# Tuning a nanobody against an integron gene cassette protein

The target is a bacterial integron gene cassette protein.

Target sequence: MRNLYTKSLEADIRQACNAAGASEPERNRDGILETTLADGETTVVIVPDEALRLVFKQDGKVTGTAALTGHMASPVMIALLLENANI

Starting nanobody (the binder), numbered sequentially along the chain: QVQLQESGGGSVQAGGSLKLSCAASGRFRIIIILGWFRQAPGQDREFVATISVKGSTYYADSVKGRFTISRDNAKNTGYLQMNSLKPEDTAVYYCAALVLSPGNLWDAYGYWGQGTQVTVSS

Co-folded model of the target and the binder:
């Protein structure tokens, strides 16, 4: 299986999810990290690409997306994004 | 689509103060998160401070107590008040913003400014 995450990026994602009150991220069958936001209703798929891309879903349907470019993908910025999603 | 313009950089003596501004323009609904990063020669860009649309603030340990981030949502502008400046604060300072696009879905994208130089001499 491919590891899509560098060690530091995965640690940053896990730190951010913890700080935002989201569930501990788990890999889906494609090796992509998923978490559930504090609302218990929103699932977030976190995809490393040129930007760190987030796809927000409720009831299996996409409700929003986000992209953090470059050094914006820090634990604090990811946590704030997760806390302020769907405003 | 969205442009961030920094201002307020310059040269000061150690112990001095500067206030940076970051004005956002273009087509967008709201700035969800606004932040400042900095990069000194030969080093990686590092986080300095951030403020959310709800007013929550976070600071790097190296600037806590000396720097204050704020925002004026009506003007789509963020500010970084930098007090008690040290030579170690010398860097290009970049504004960063996560901005919600127009439309029905919640779609946010990160933008960077071009940077403003801050130089603190002994």
């Amino acid at each position: 299986m491919r590891n899509l995450y560098t060690k530091s990026l995965e640690a940053d994602i896990r730190q951010a999810c913890n700080a935002a009150g989201a569930s501990e991220p788990e890999r889906n069958r494609d090796g992509i990290l998923e978490t559930t936001l504090a609302d218990g209703e929103t699932t977030v798929v976190i995809v490393p690409d040129e930007a760190l891309r987030l796809v927000f879903k409720q009831d299996g349907k996409v409700t929003g997306t986000a992209a953090l470019t470059g050094h914006m993908a820090s634990p604090v910025m990811i946590a704030l994004l997760l806390e302020n999603a769907n405003i | 689509q969205v442009q961030l313009q920094e201002s307020g950089g310059g040269s000061v003596q150690a112990g001095g103060s500067l206030k940076l501004s970051c004005a956002a323009s273009g087509r967008f609904r709201i700035i969800i998160i606004l932040g400042w990063f900095r990069q000194a020669p030969g080093q990686d860009r590092e986080f300095v401070a951030t403020i959310s649309v709800k007013g929550s603030t976070y600071y790097a340990d190296s600037v806590k107590g000396r720097f204050t981030i704020s925002r004026d949502n009506a003007k789509n502008t963020g500010y970084l008040q930098m007090n008690s400046l040290k030579p170690e604060d010398t860097a290009v300072y970049y504004c960063a913003a996560l901005v919600l696009s127009p439309g029905n879905l919640w779609d946010a994208y990160g933008y960077w400014g071009q940077g403003t130089q801050v130089t603190v001499s002994s």

Every structure and every effect on binding described here is computed rather than measured.

## Round 1

Q: How does Ile33Leu + Ser52Gly + Trp106Thr compare with the starting binder?

A: It underperforms badly in silico, so the starting design remains the current lead. In CDR3, Trp106 rests against target Phe56, Leu81, Ala85 and Asn86 while its backbone pairs with the target strand at Thr63 and Thr65. Threonine manages only a hydrogen bond to the Thr63 backbone. Contacts at binder positions 33 and 52 are unchanged, making the lost ring the likeliest cause.

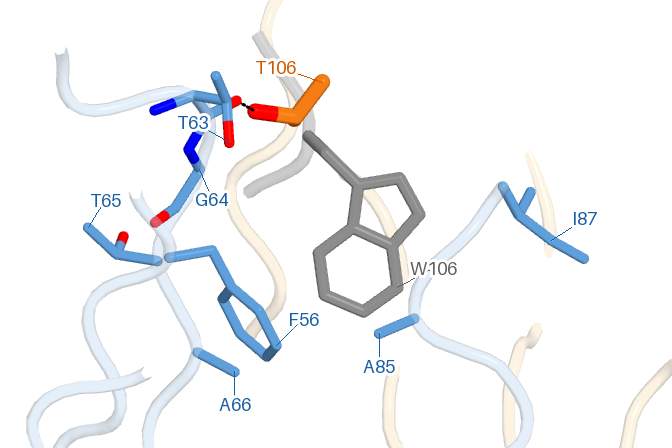
Trp106Thr near target Phe56, Thr63 and Ala85, with the old side chain gray, the new one orange and target residues blue. Here and below, any dashes link polar atoms that lie close in one sampled model; some don't hold up in repeat predictions, and the text doesn't count them.

## Round 2

Q: What happens with Ile32Pro + Thr50Leu + Ala96Glu?

A: The variant underperforms by a wide margin in silico and is dropped. Proline in CDR1 gives up isoleucine's contact with target Asn84, while Leu50 in CDR2 adds target Val76. Binder position 96 trades contact with target Met72 for a hydrogen bond to His71. A charge beside nonpolar methionine may be costly, as may proline's backbone constraint, but neither is tested alone.

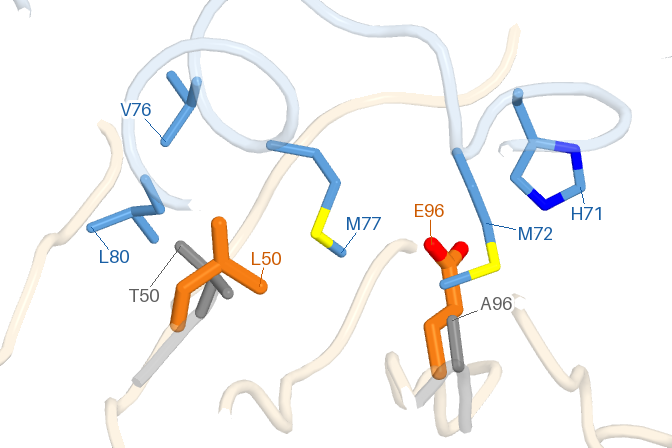
Thr50Leu + Ala96Glu with target His71, Met72, Val76, Met77 and Leu80.

## Round 3

Q: How does the binder fare with Tyr58Gln + Gly110Arg?

A: In silico it heavily underperforms the current lead, which stays. Tyr58 in CDR2 lies against target Val76 and Leu80, and binder Gly110 makes a backbone hydrogen bond with target Ala67. The variant cannot be placed reliably on the target, so there are no new contacts to explain the result.

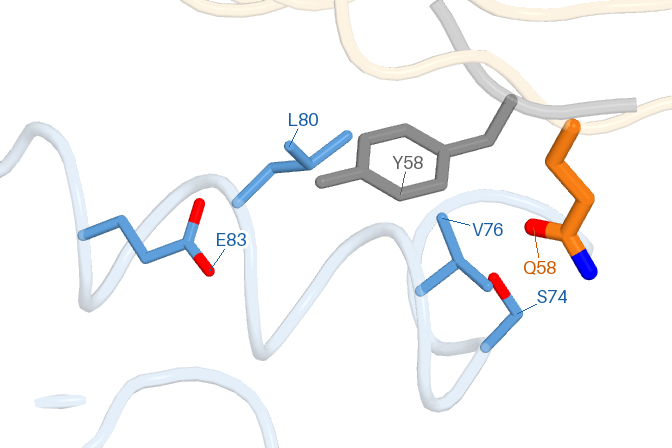
Tyr58Gln with target Val76, Leu80 and Glu83.

## Round 4

Q: What is the effect of Leu105Gln + Ala108Phe, both in CDR3?

A: The pair underperforms severely in silico and is discarded. Binder position 105 still touches target Thr63. Alanine's side chain meets only target Ala66, whereas phenylalanine also reaches Phe56, Leu81 and Ala85. However, binder positions 108 and 110 both lose their backbone bonds to target Ala67, suggesting that the bulky ring pries the paired strands apart.

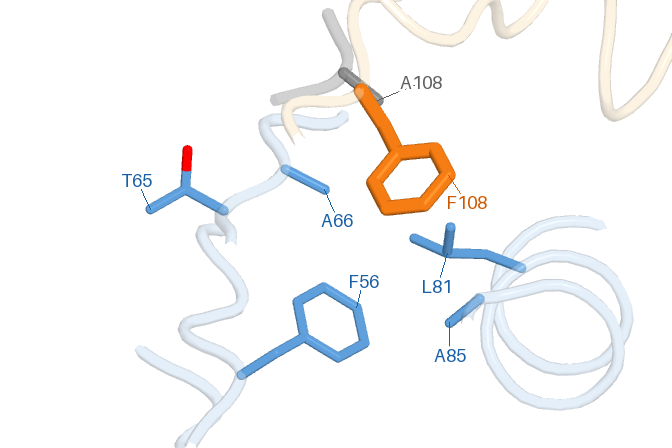
Ala108Phe among target Phe56, Ala66, Leu81 and Ala85.

## Round 5

Q: Where does Trp106Ser + Asp107Thr + Tyr111Trp leave the design?

A: It underperforms greatly in silico, and the current lead holds. Serine loses all of tryptophan's side-chain packing and the backbone bond to target Thr63. Binder Thr107 merely brushes target Thr65, which aspartate hydrogen-bonds, and position 111 hardly reaches target Met72 with either ring. CDR3 appears to lose its grip with little in return.

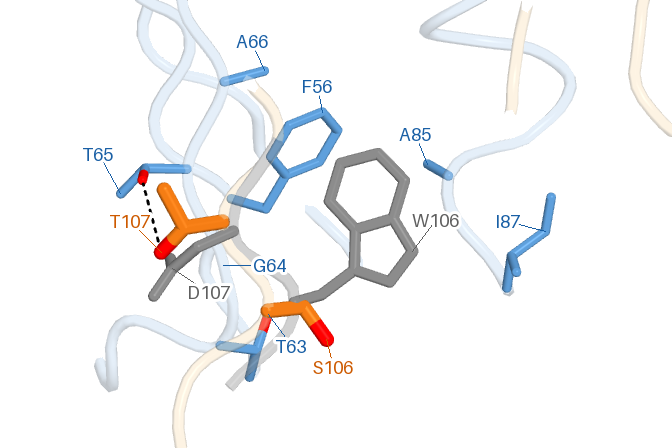
Trp106Ser + Asp107Thr beside target Phe56, Thr63, Thr65 and Ala85.

## Round 6

Q: What comes of Ser52Ala + Ala108Ser?

A: This variant underperforms in silico and is not kept. Binder position 52 still only grazes target Leu80 and Asn84. Ser108 preserves the backbone bonds to target Thr65 and Ala67 but loses alanine's contact with Ala66, so a polar hydroxyl probably suits this spot less well than a nonpolar group.

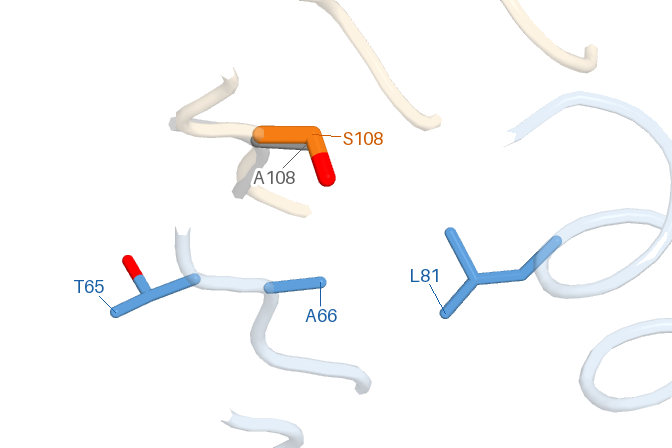
Ala108Ser with target Thr65, Ala66 and Leu81.

## Round 7

Q: How does Ile32Leu + Gly110Asp compare with the current lead?

A: It outperforms in silico, and both substitutions carry forward. Glycine's backbone bond to target Ala67 gives way to an aspartate that hydrogen-bonds to the backbone and side chain of target Thr69 and leans on Met72. Binder position 32 shifts from target Asn84 to Ile87, and framework Phe37 gains target Met72 and Met77. A carboxylate is a good partner for threonine, which may explain the gain, though either substitution could contribute.

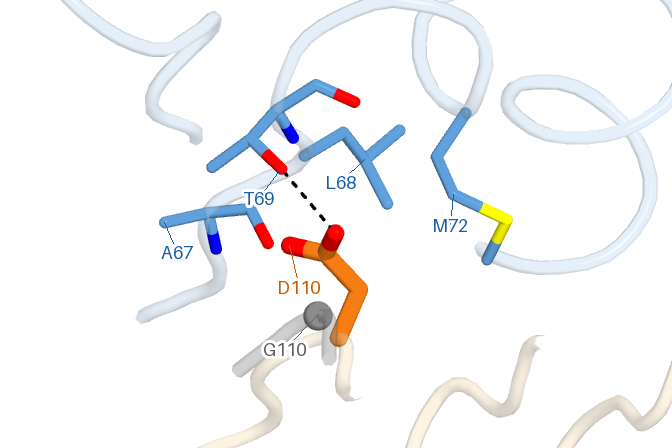
Gly110Asp beside target Ala67, Thr69 and Met72.

## Round 8

Q: What does Leu32Val + Tyr58Leu do?

A: The combination underperforms sharply in silico and is set aside. Binder Val32 keeps target Ile87 and adds Asn84. Leu58 touches target Val76 but lets go of Leu80, and binder Lys54 loses its hydrogen bond to the target Glu83 backbone. A flat ring may span this face of the target helix better than a branched chain.

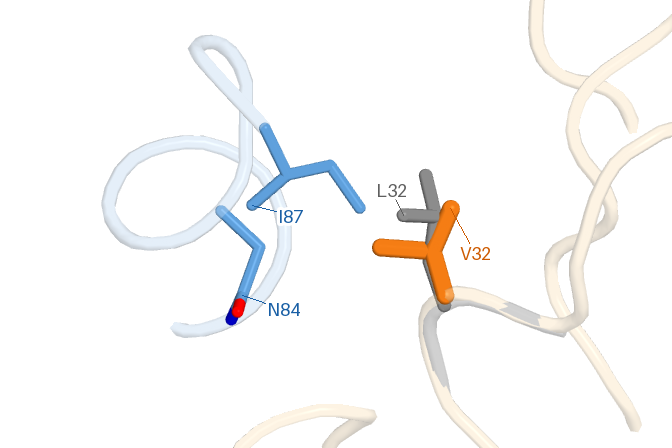
Leu32Val near target Asn84 and Ile87.

## Round 9

Q: What is the outcome of Ile30Arg + Trp106Tyr + Tyr109Phe?

A: By a large margin, it underperforms in silico, so nothing is adopted. In the current lead, Trp106 contacts target Phe56 and hydrogen-bonds to the backbone of Ala85 and Ile87. Tyrosine keeps the strand pairing but loses Phe56 and bonds to the target Asn84 backbone instead. Binder Phe109, lacking a hydroxyl, forfeits a hydrogen bond to target Thr65, while position 30 stays peripheral. Both ring substitutions may contribute.

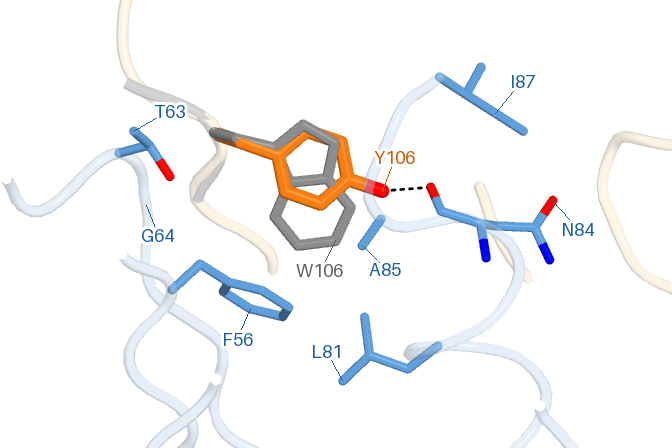
Trp106Tyr with target Phe56, Asn84, Ala85 and Ile87.

## Round 10

Q: How does Leu98Met + Trp106Tyr fare?

A: It underperforms in silico, leaving the current lead in place. Binder Met98 retains target Leu68 and Leu81 and adds Met72. Tyr106 does reach target Phe56 here, but again exchanges the bonds to Ala85 and Ile87 for bonding to Asn84, and binder Lys54 loses its bonds to target Glu83 and Asn86. Tyrosine seems an incomplete stand-in for the larger indole.

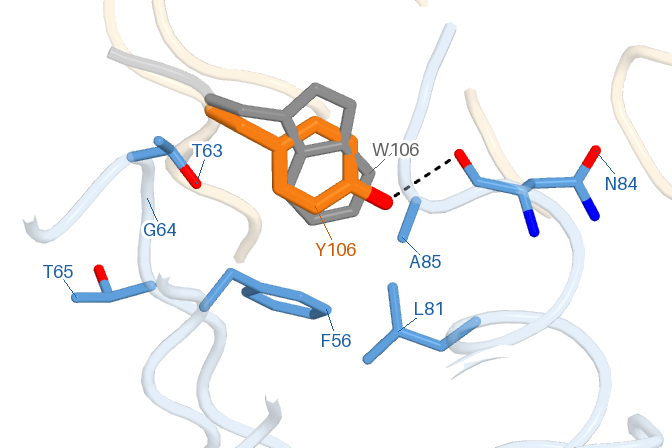
Trp106Tyr with target Phe56, Leu81, Asn84 and Ala85.

## Round 11

Q: What follows from Tyr58His + Ala97Phe?

A: The variant roughly matches the current lead in silico and is not adopted. Histidine covers target Val76 and Leu80 as tyrosine does, consistent with a ring being the useful feature. Binder position 97 scarcely meets target Met72 before or after.

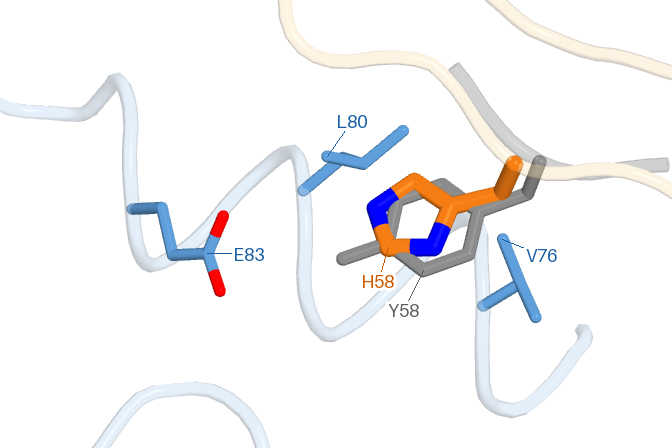
Tyr58His beside target Val76, Leu80 and Glu83.

## Round 12

Q: How does the design respond to Ser52Ala + Ala108Lys?

A: It underperforms drastically in silico and is dropped. Binder position 52 remains marginal, but Lys108 has no stable contact with the target, so alanine's backbone bonds to target Thr65 and Ala67 disappear. A long, charged side chain probably cannot fit where the strands meet.

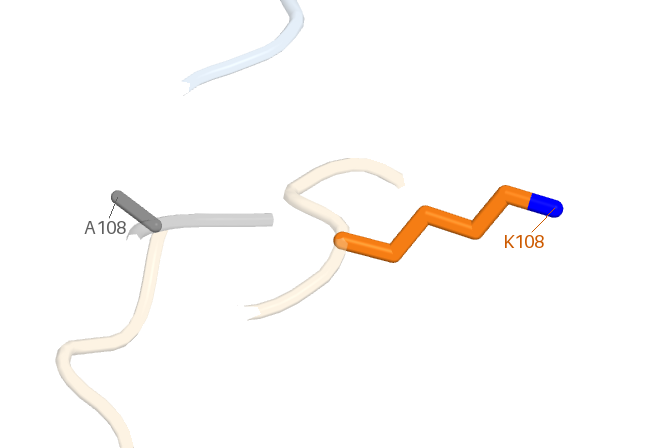
Ala108Lys, with the old binder overlaid on the new pose and no target residue near enough to draw.

## Round 13

Q: What results from Tyr58Phe + Leu100Arg?

A: In silico the pair outperforms the current lead and replaces it. Phenylalanine holds target Val76 and Leu80 without needing a hydroxyl. In CDR3, Leu100 only skims target Ile87, whereas arginine donates hydrogen bonds to the backbone of Ala85 and Ile87 at the end of the target chain. These bonds plausibly supply the gain, although the substitutions arrive together and nearby contacts also shift.

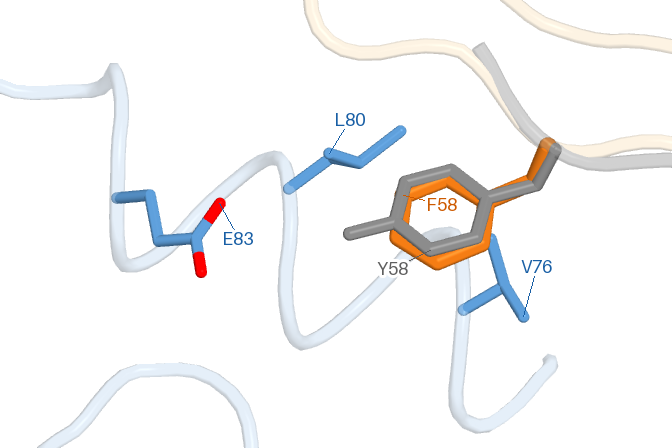
Tyr58Phe beside target Val76, Leu80 and Glu83.

## Round 14

Q: Where does Lys54Arg + Asn104Pro stand?

A: It is about level in silico, and the current lead is retained. Like lysine, Arg54 in CDR2 bonds to the target Glu83 backbone and touches Ile87, though it no longer lies against Asn84. Binder position 104 stays at the fringe of target Thr63.

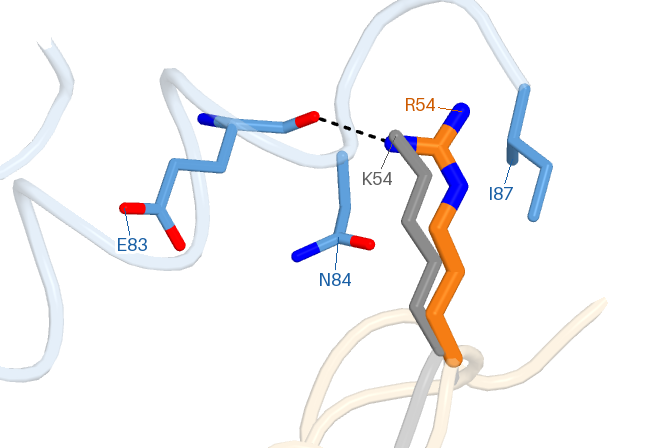
Lys54Arg near target Glu83, Asn84 and Ile87.

## Round 15

Q: What happens when CDR3 takes Ala108Pro + Tyr109Ser + Asp110Gln?

A: The design underperforms in silico and is discarded. Proline, which has no amide hydrogen, still touches target Ala66 but loses the backbone bonds to Thr65 and Ala67. Serine gives up tyrosine's contact with target Ala67. Glutamine reproduces aspartate's contacts with target Thr69 and Met72, so the cost more likely lies at binder positions 108 and 109.

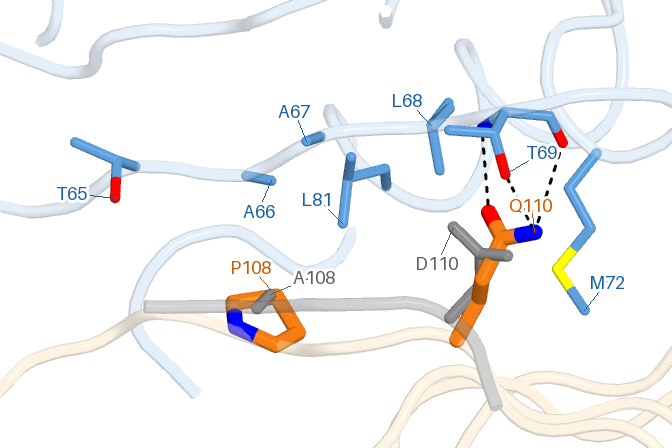
Ala108Pro + Asp110Gln along target Thr65, Ala66, Ala67, Thr69 and Met72.

## Round 16

Q: How does Lys54Arg + Trp106Leu + Ala108Val compare?

A: The current lead stays, as this variant underperforms in silico. Valine keeps alanine's backbone bonds and adds target Leu81. Leucine, however, loses all of tryptophan's packing, including target Phe56 and Ala85, along with its backbone bond to Thr65. Binder position 54 also loses target Glu83 and Asn84. Removing tryptophan is again the main suspect.

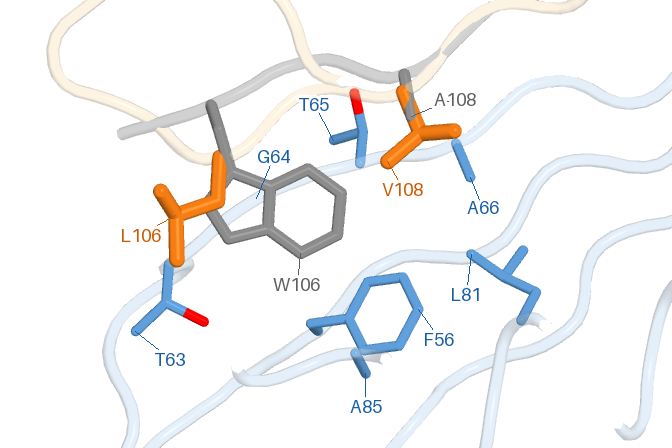
Trp106Leu + Ala108Val among target Phe56, Thr65, Ala66, Leu81 and Ala85.

## Round 17

Q: What is the effect of Ile33Val + Lys54Arg + Ala108Val?

A: It outperforms in silico and becomes the current lead. Binder Val108 adds target Leu81 with the strand pairing intact, and Arg54 gains a hydrogen bond to target Asn84. The shorter Val33 keeps target Leu80 but releases Met77 and Leu81. Since Lys54Arg belongs to a neutral pair in round 14, better nonpolar filling at position 108 is a plausible, unproven explanation. The contrast with round 16 also points to Trp106, although position 33 differs too.

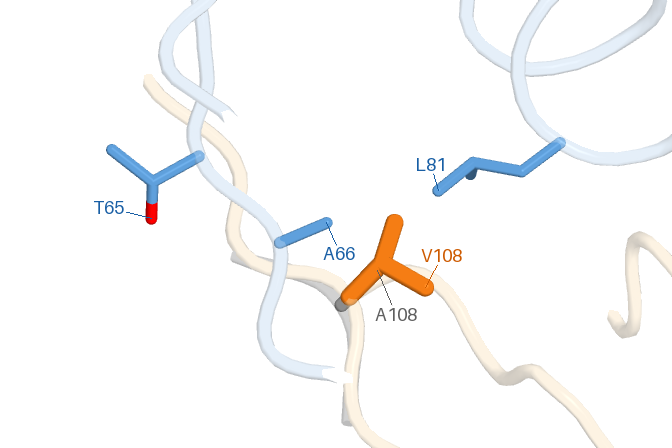
Ala108Val with target Thr65, Ala66 and Leu81.

## Round 18

Q: What comes of Phe58Tyr + Leu105Val?

A: It performs about the same in silico and is not carried forward. Either ring covers target Val76 and Leu80, which hints that Leu100Arg matters more in round 13. Valine largely withdraws from leucine's contacts with target Val62 and Thr63, apparently at little cost.

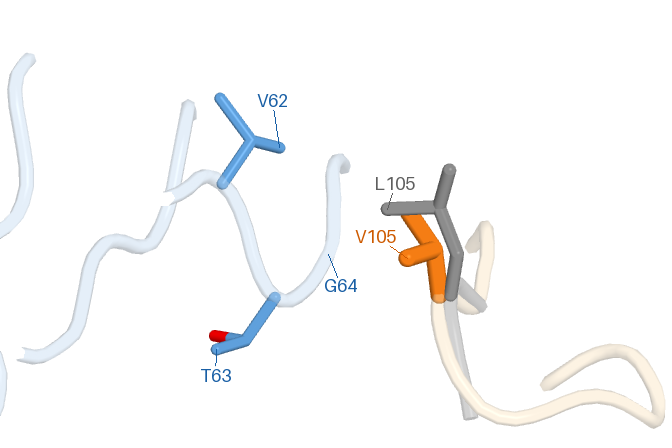
Leu105Val near target Val62, Thr63 and Gly64.

## The final design

The best design overall comes from round 17. It carries Ile32Leu + Ile33Val + Lys54Arg + Tyr58Phe + Leu100Arg + Ala108Val + Gly110Asp and far outperforms the starting nanobody in silico.

Final sequence: QVQLQESGGGSVQAGGSLKLSCAASGRFRIILVLGWFRQAPGQDREFVATISVRGSTFYADSVKGRFTISRDNAKNTGYLQMNSLKPEDTAVYYCAALVRSPGNLWDVYDYWGQGTQVTVSS

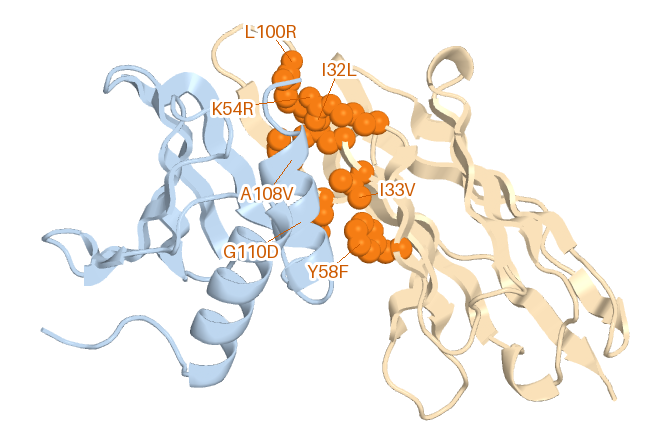
The whole final complex, with the target pale blue, the binder pale orange and side chains that differ from the start as orange spheres.

## What this target wants from a binder

The predictions favor a CDR3 whose backbone pairs with the target strand at Thr63, Thr65 and Ala67. Binder positions 106 and 108 carry that pairing. Position 106 does best with tryptophan against target Phe56 and Ala85, and position 108 with a small nonpolar residue, alanine or valine, beside target Ala66.

Around this core, the predictions favor a hydrogen-bonding side chain such as aspartate at binder position 110 for target Thr69, and arginine at 100 for the backbone of target Ala85 and Ile87. An aromatic ring at binder position 58 suits target Val76 and Leu80, and lysine or arginine at 54 can reach the target Glu83 backbone. Framework Phe37 and Trp112 cover target His71 and Met72, though neither is varied.

Predicted binding falls in every variant that replaces binder Trp106, puts phenylalanine, serine, lysine or proline at 108, or removes the ring at 58. Because the substitutions come in groups, these preferences are inferences, but together they favor adding side-chain contacts only where the backbone pairing at 106 and 108 survives.